Q: The target is a ribosomal-protein-alanine N-acetyltransferase from unclassified Syntrophobacteraceae: MSSLRGPGALSVIPMTSADLPEVMAIELECHVEPWHEQFFLDELDKDHSRILVARDPNAGPELLGYICCWFVAGEVQVFNLAVPVAQRHRGIGRTLLLTALGEGYGRGARIALLEVRRGNAVAQALYSSLGFKPVGTRPNYYGTPAEPAVLMELEMTKSWKSRWLTSPQAVTDKEA

The starting design is a 63-residue minibinder: MSKYLKIFFKTSPFLRKIEELSKEKGKEEEFKKLMEAMEKAKNEEEKHKVQDLIYDFYEELQK

Here is the predicted structure of the unmutated complex.
Amino acid sequence: MSSLRGPGALSVIPMTSADLPEVMAIELECHVEPWHEQFFLDELDKDHSRILVARDPNAGPELLGYICCWFVAGEVQVFNLAVPVAQRHRGIGRTLLLTALGEGYGRGARIALLEVRRGNAVAQALYSSLGFKPVGTRPNYYGTPAEPAVLMELEMTKSWKSRWLTSPQAVTDKEA
Amino acid sequence: MSKYLKIFFKTSPFLRKIEELSKEKGKEEEFKKLMEAMEKAKNEEEKHKVQDLIYDFYEELQK
Repeated sequence: MSSLRGPGALSVIPMTSADLPEVMAIELECHVEPWHEQFFLDELDKDHSRILVARDPNAGPELLGYICCWFVAGEVQVFNLAVPVAQRHRGIGRTLLLTALGEGYGRGARIALLEVRRGNAVAQALYSSLGFKPVGTRPNYYGTPAEPAVLMELEMTKSWKSRWLTSPQAVTDKEA
Repeated sequence: MSKYLKIFFKTSPFLRKIEELSKEKGKEEEFKKLMEAMEKAKNEEEKHKVQDLIYDFYEELQK
């Protein structure tokens, strides 16, 4: 198991079943249509699936967020990314996402895909800041409330890798 | 094919690989049914179940 530390000394490691109560608490807070507990347990048994959890080892044992993705056939599919409202704006979502994308890149992925509610401007801004671009919409996909999903794509080129994965402290002017 | 599925095919190396393999193995109809199921999924639970079926199909095609 490897742990990639993002800015600010976060620990990001694979989920175990011991994390499940905290993951469920965050899932219920963050999502209108939360995954059932069994969905997380099923993902833990899949070799192509990865759930990563974030903690701050200097601040205590609290789980700060998680990401769920698949690594398949040259792509990363991001299915779930959750950070409790109280923990937002600390770079936790960015750290989780970069950790998952970095693992995917190391496994040979060069494309990342996700879907996000059209009204979720905060999540879309995070994804855009890492180079995701909107490429399509799916009308009436989210049913509570009814809302289109935006399909976003990231091309993880060598240039993107150099910007984001080889220097953890270098959120730099290279994107400007 | 819907506009959404066309975009998904343009962006997903996974789905393109599955389509290619399904043609090679004479299983285009099964692939078509899975794509129709994905298009009809109404929520995250149904979508994830179809994604599992697509992954299982991919694994079968590689045998």

Where does it sit?

A: Across target strands bearing W70, F79, V135 and R138 and the acidic E75, E115 and E153, reaching a helix and loops, including the one holding Y141. All structures and binding effects here are computed, and would need experiments to confirm them. Substitutions are always in the binder, and the partners they touch are the target's.

Q: I7 rests on V135, and Y55 on target H48, W70 and V72. Is complex formation favoured or disfavoured by I7Y with Y55E?

A: Strongly disfavoured, in the prediction. Y7 still meets V135, while E55 keeps target H48 and W70 but loses V72. Added negative charge may suit this glutamate-rich site poorly, though the bulkier Y7 could also contribute.

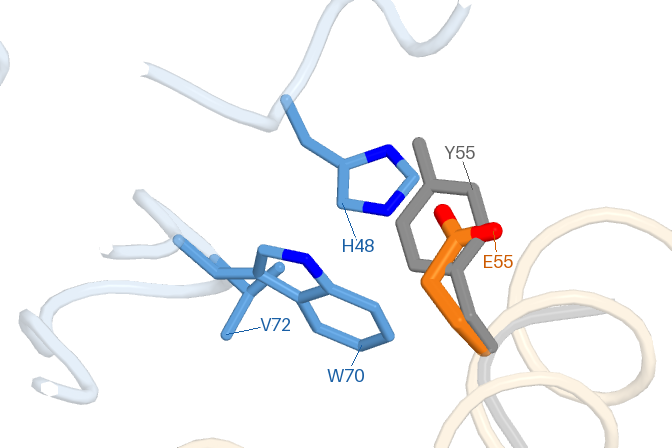
Y55E beside target H48, W70 and V72, with the old side chain gray, the new one orange and target residues blue. Here and below, any dashes link polar atoms that lie close in one sampled model; only those that persist from model to model count as bonds in the text.

Q: M38's backbone hydrogen-bonds to R138, while K47 salt-bridges E115 and touches Y141. Is M38P with K47Q an upgrade over the reference, our best design so far?

A: No, it's a predicted downgrade. P38 keeps the backbone bond, and Q47 stays on Y141 but trades the salt bridge for a hydrogen bond to R138. Proline may strain the binder's third helix.

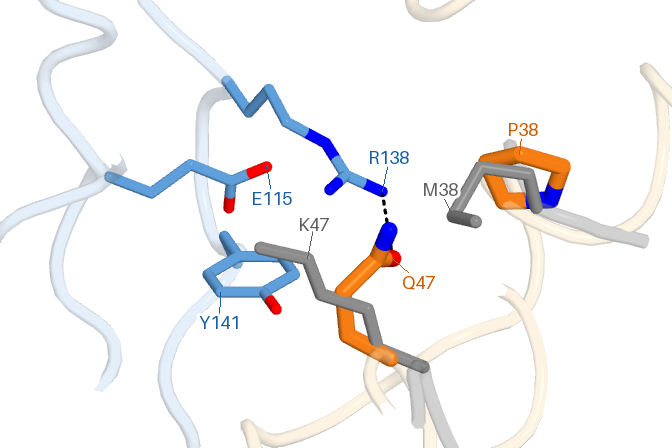
K47Q and M38P with target E115, R138 and Y141.

Q: In the binder's fourth helix, E45 touches F39, Q51 lies on W70 and F79, Y55 also covers W70, and Y58 grazes A73. Would E45A, Q51W, Y55I and Y58F hurt binding?

A: Yes, they're predicted to hurt badly. A45 keeps F39 and W51 adds Q77, but I55 loses target H48 and F58 has no stable partner. The contacts don't explain so large a drop.

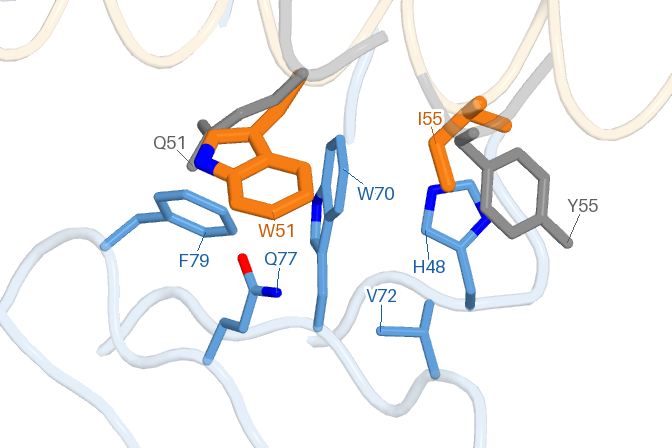
Q51W and Y55I against target H48, W70, V72, Q77 and F79.

Q: T11 touches E153, and N43 skims E33 and Y141. In what direction would T11K and N43G move binding, together with K47H at the E115 salt bridge and Q51M over W70 and F79?

A: Upward, by prediction, so this mutant becomes the reference. K11 salt-bridges E153 and touches V135, and G43 bonds backbone to backbone with Y141. H47 exchanges E115 for a hydrogen bond to R138, and M51 adds Q77. Charge pairing, a more pliable loop and a nonpolar chain over aromatic rings could each help; none is isolated.

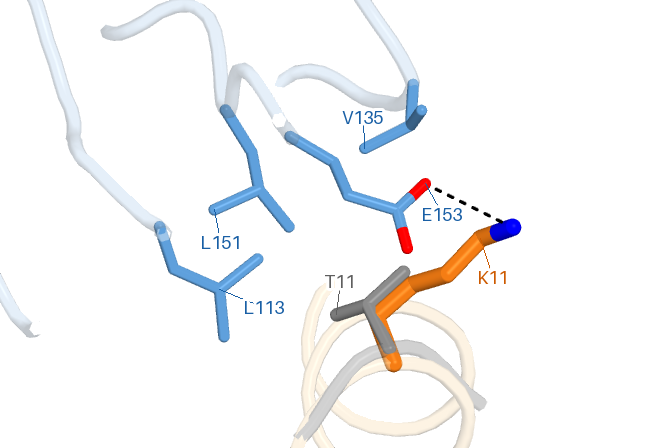
T11K near target L113, V135, L151 and E153.

Q: Hydrogen bonds now link S12 to E75, M38's backbone to R138, K42 to N140's backbone, and E44 to W35. Would I regret ordering S12E, M38I, K42G and E44Q?

A: Probably; predicted binding gets much worse. I38 keeps its bond, G42 loses N140, and Q44 switches to F79's backbone. E12 bonds to Q77 but sits close to E75, so repulsion between acids is a likely cost.

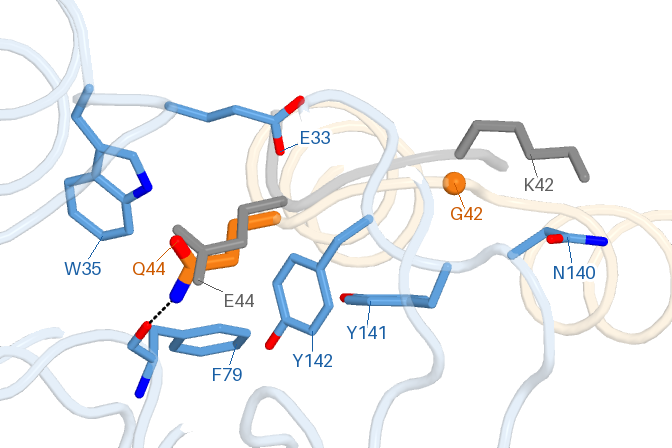
E44Q and K42G among target E33, W35, F79, N140, Y141 and Y142.

Q: Y4 hydrogen-bonds to E115 and lies against T137, R138 and L151. K11 pairs with E153, E44 with W35, and H47 with R138. Do Y4F, K11A, E44N and H47F favour or disfavour the complex?

A: Neither; modelled formation is about the same, and the reference stays. Those polar links go, but A11 touches L113, N44 bonds to Y141 and Y142, and F47 nestles against F79, E115 and Y141. Gains may offset losses.

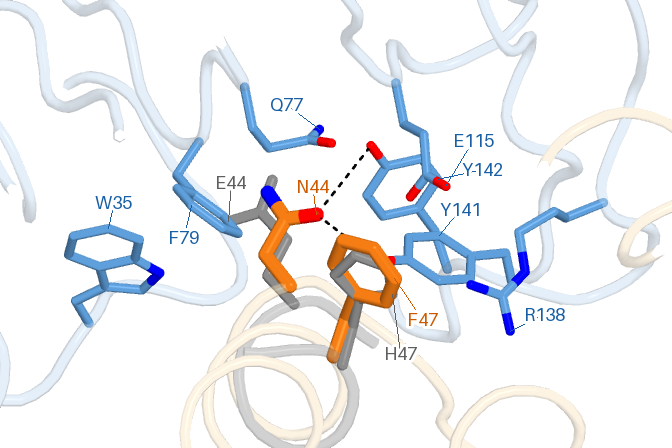
H47F and E44N with target W35, F79, E115, R138, Y141 and Y142.

Q: F14 covers V72, A73 and E75, and E45 brushes H36 and F39. Are F14L and E45D an upgrade, combined with Y4L by E115 and Y55L on W70?

A: No, a large computed downgrade. L4 loses E115 and L151, L14 holds E75 only through its backbone, and L55 loses V72, while D45 stays peripheral. Replacing three rings with leucines plausibly thins the packing.

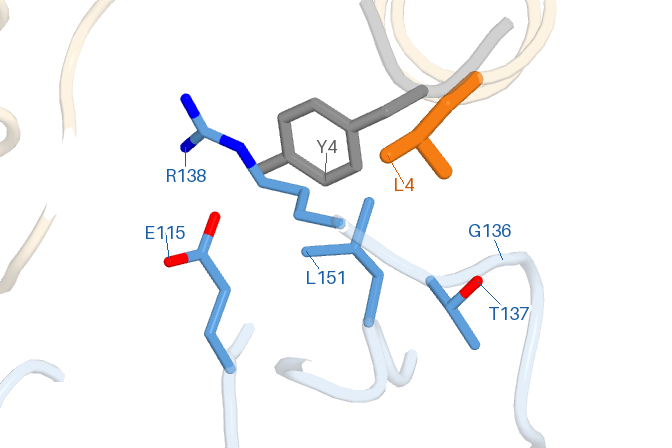
Y4L beside target E115, G136, T137, R138 and L151.

Q: Would Y4F and F14K hurt, given Y4's bond to E115 and F14's seat on V72, A73 and E75?

A: Yes, they're expected to. F4 loses E115, and K14 leaves A73, although it salt-bridges E75 and bonds to Q77. Binder residues 42 to 44 also lose hydrogen bonds. The new charge pair may not repay the lost aromatic packing.

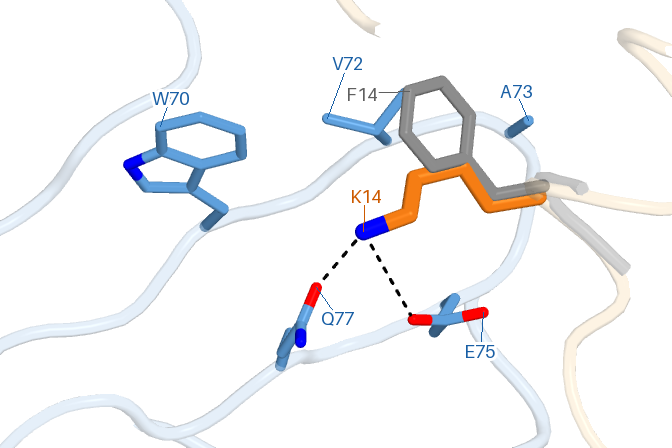
F14K near target W70, V72, A73, E75 and Q77.

Q: E44 bonds to W35 and touches Y142, while E45 hardly reaches H36 and F39. Which way would E44K with E45D move binding?

A: Predicted binding stays about level, so the reference stands. K44 salt-bridges E27, bonds to E33's backbone and leans on W35, while D45 meets F39. This area seems to offer partners for either charge at position 44.

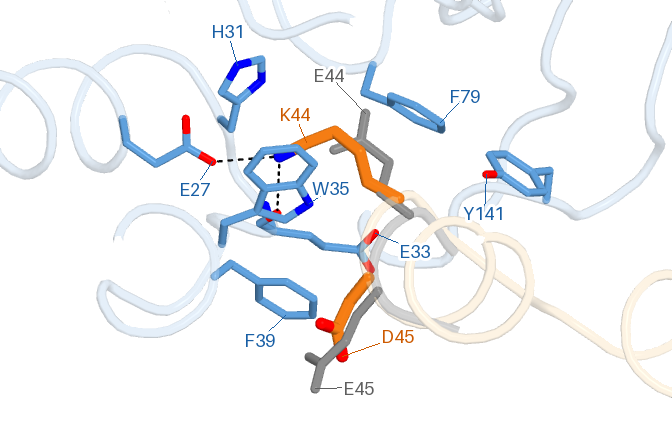
E44K and E45D among target E27, E33, W35 and F39.

Q: Y4 bonds to E115, and Y55 covers target H48, W70 and V72. Is Y4F with Y55Q something I'd regret ordering?

A: Not really; computed binding is essentially unchanged, and so is the reference. F4 gives up E115 but keeps its other neighbours, and Q55 loses only V72. Apparently neither the hydroxyl at 4 nor the ring at 55 is essential.

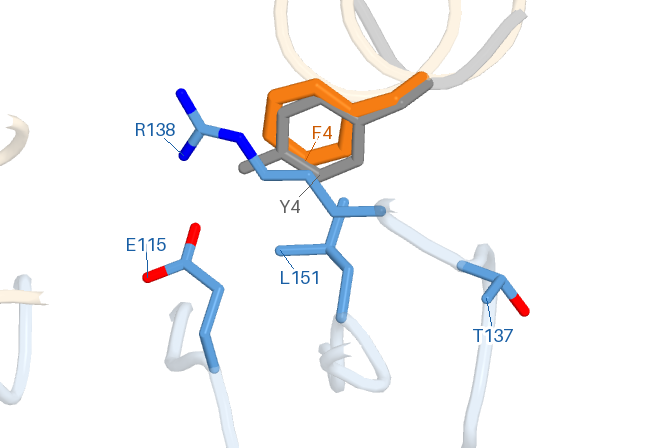
Y4F against target E115, T137, R138 and L151.

Q: K11 pairs with E153, and S12 bonds to E75. Is the complex favoured or disfavoured by K11E with S12D?

A: Heavily disfavoured, as modelled. E11 lies near E153, and D12 near E75, despite bonding to Q77. Binder Y4 also loses much of its hold. Setting acids against acids is the likely cause.

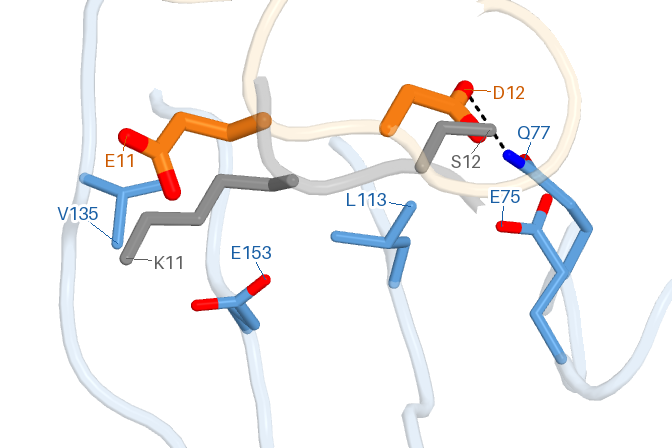
K11E and S12D with target E75, Q77, L113, V135 and E153.

Q: Y4 spans E115, T137, R138 and L151, and K42 bonds to N140's backbone. Is Y4V with K42Q an upgrade?

A: No, it's predicted to be a downgrade. Q42 preserves the N140 bond, but V4 reaches only T137 and R138, and binder H47 moves its hydrogen bond from R138 to Y141. Valine may be too small to replace a ring here.

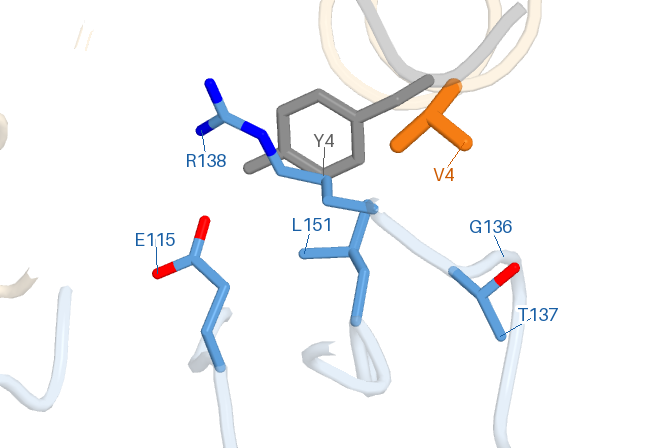
Y4V near target E115, G136, T137, R138 and L151.

Q: Y4, K11, S12 and K42 make polar links to E115, E153, E75 and N140, respectively. Would Y4W, K11A, S12A and K42L hurt how the binder sticks?

A: Yes, severely, by prediction. This mutant can't be placed reliably on the target, so its contacts are unknown. Removing so many polar anchors together may be the reason.

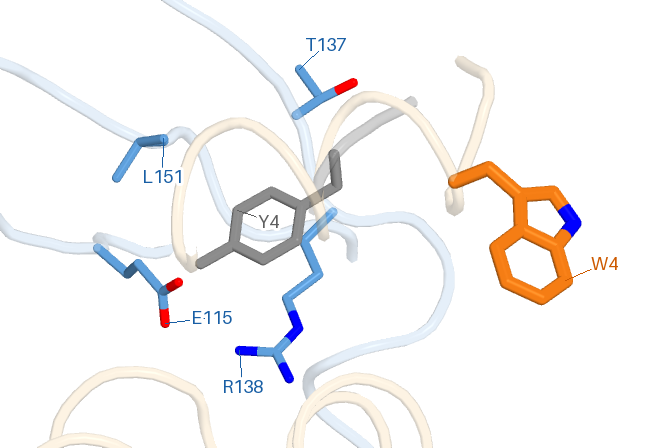
Y4W, overlaid on the reference's pose, with target E115, T137, R138 and L151.

Q: Y4 bonds to E115, I7 touches V135, E44 bonds to W35, and Y58 skims A73. Where would Y4K, I7V, E44L and Y58F take binding?

A: Downward, in the computed picture. K4 holds only T137, V7 scarcely reaches V135, L44 rests on W35, and F58 remains marginal. Reduced packing along the binder's first helix is a plausible cause.

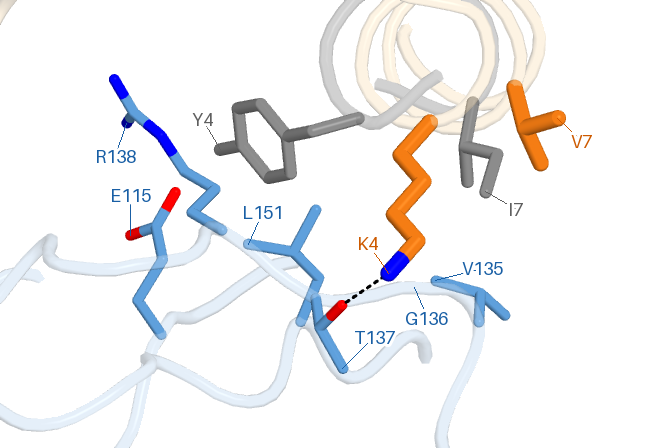
Y4K and I7V beside target E115, V135, T137, R138 and L151.

Q: P13 sits on E75 and I111. Would I regret P13K, along with Y4F by E115, K11E at the E153 salt bridge, and E45D near F39?

A: Probably; modelled binding gets worse. F4 touches only R138, K13 swaps proline's packing for a backbone bond to E75, and D45 makes little contact. E11 faces E153, so repulsion may add to the lost packing.

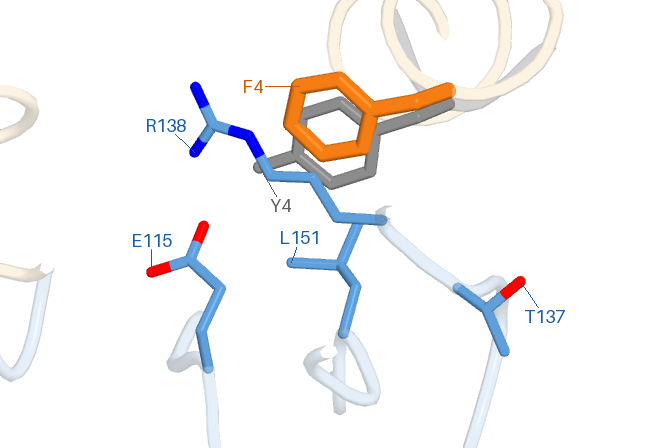
Y4F with target E115, T137, R138 and L151.

Q: Y4 bonds to E115 and lies along R138, while E44 bonds to W35 and touches Y142. Does Y4W with E44P favour or disfavour the complex?

A: It's predicted to favour it, and this mutant becomes the reference. Both hydrogen bonds go: W4 touches just R138, P44 lies on Y141 and Y142, and binder H47 gains F79. Tryptophan may stack well on arginine, and proline may steady the start of the fourth helix, but their shares can't be separated.

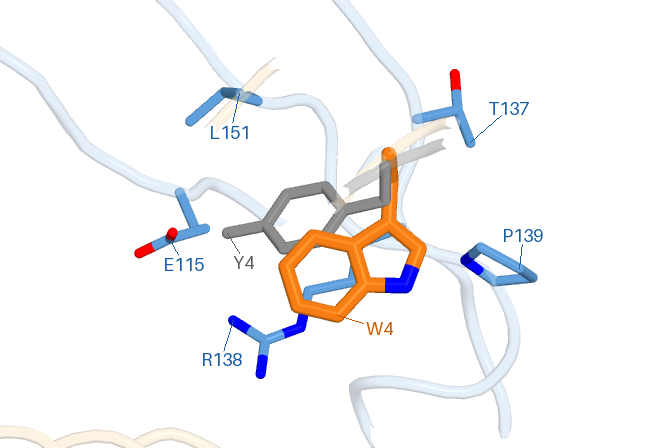
Y4W beside target E115, T137, R138, P139 and L151.

Q: K42 now only grazes N140 and Y141, while H47 contacts F79 and Y141 and bonds to R138. Is K42Y with H47S an upgrade?

A: No, a steep predicted downgrade, with no trustworthy placement to read contacts from. Serine may leave a gap between the target's rings, or tyrosine may disturb the binder's loop.

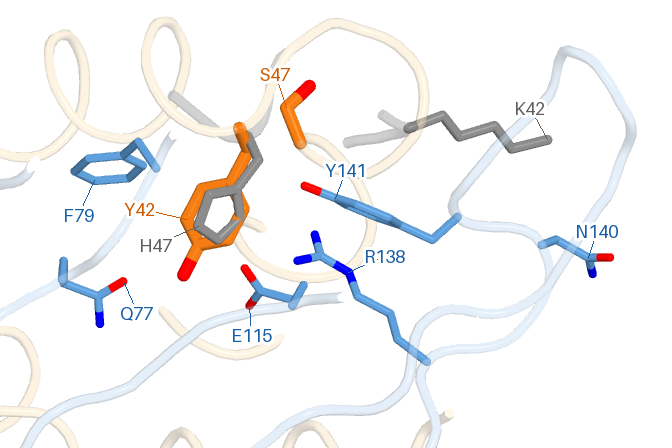
H47S and K42Y, overlaid on the reference's pose, with target F79, R138, N140 and Y141.

Q: S12 bonds to E75, and Y55 lies on target H48, W70 and V72. Would S12N with Y55F hurt?

A: Yes, binding is expected to suffer. F55 keeps the same partners, but N12 trades the E75 bond for contact with L113, and binder F8 and M51 lose some packing. That points tentatively to position 12.

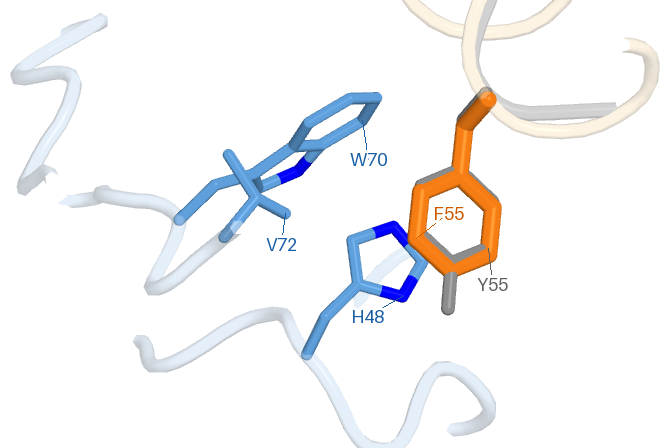
Y55F against target H48, W70 and V72.

Q: Which design comes out best overall?

A: The one carrying Y4W, T11K, N43G, E44P, K47H and Q51M, with a confidently modelled interface and better predicted binding than the start: MSKWLKIFFKKSPFLRKIEELSKEKGKEEEFKKLMEAMEKAKGPEEHHKVMDLIYDFYEELQK

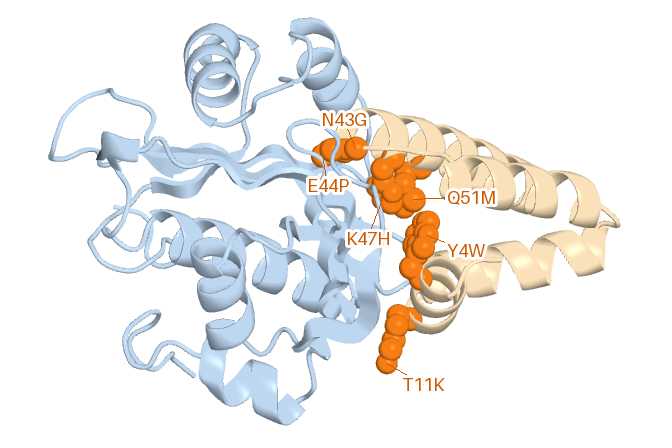
The whole final complex, with the target pale blue, the binder pale orange and side chains that differ from the start as orange spheres.

Q: So what does this target want from a binder?

A: The predictions favour broad packing that respects the target's acids, though every mutant combines substitutions, so preferences at single positions are inferred. In the first helix, they favour an aromatic ring at 4 against R138, nonpolar I7 and F8 over V135, L113 and L151, and lysine at 11 facing E153. Next come a small hydrogen-bonding serine at 12 for E75, proline at 13 on I111, and phenylalanine at 14 over V72 and A73.

Further along, they favour glycine at 43 and proline at 44 beside Y141, a ring at 47 against F79 and Y141, and methionine at 51 over W70 and F79. Binder H48 and D52 also engage W70, but are never varied. Position 55 accepts tyrosine or glutamine, and 44 tolerates several chemistries.

The predictions argue against acids at 11, 12 and 55, proline at 38, smaller aliphatic or lysine side chains in place of the rings at 4 and 14, and stripping the polar links at 11 and 12 together.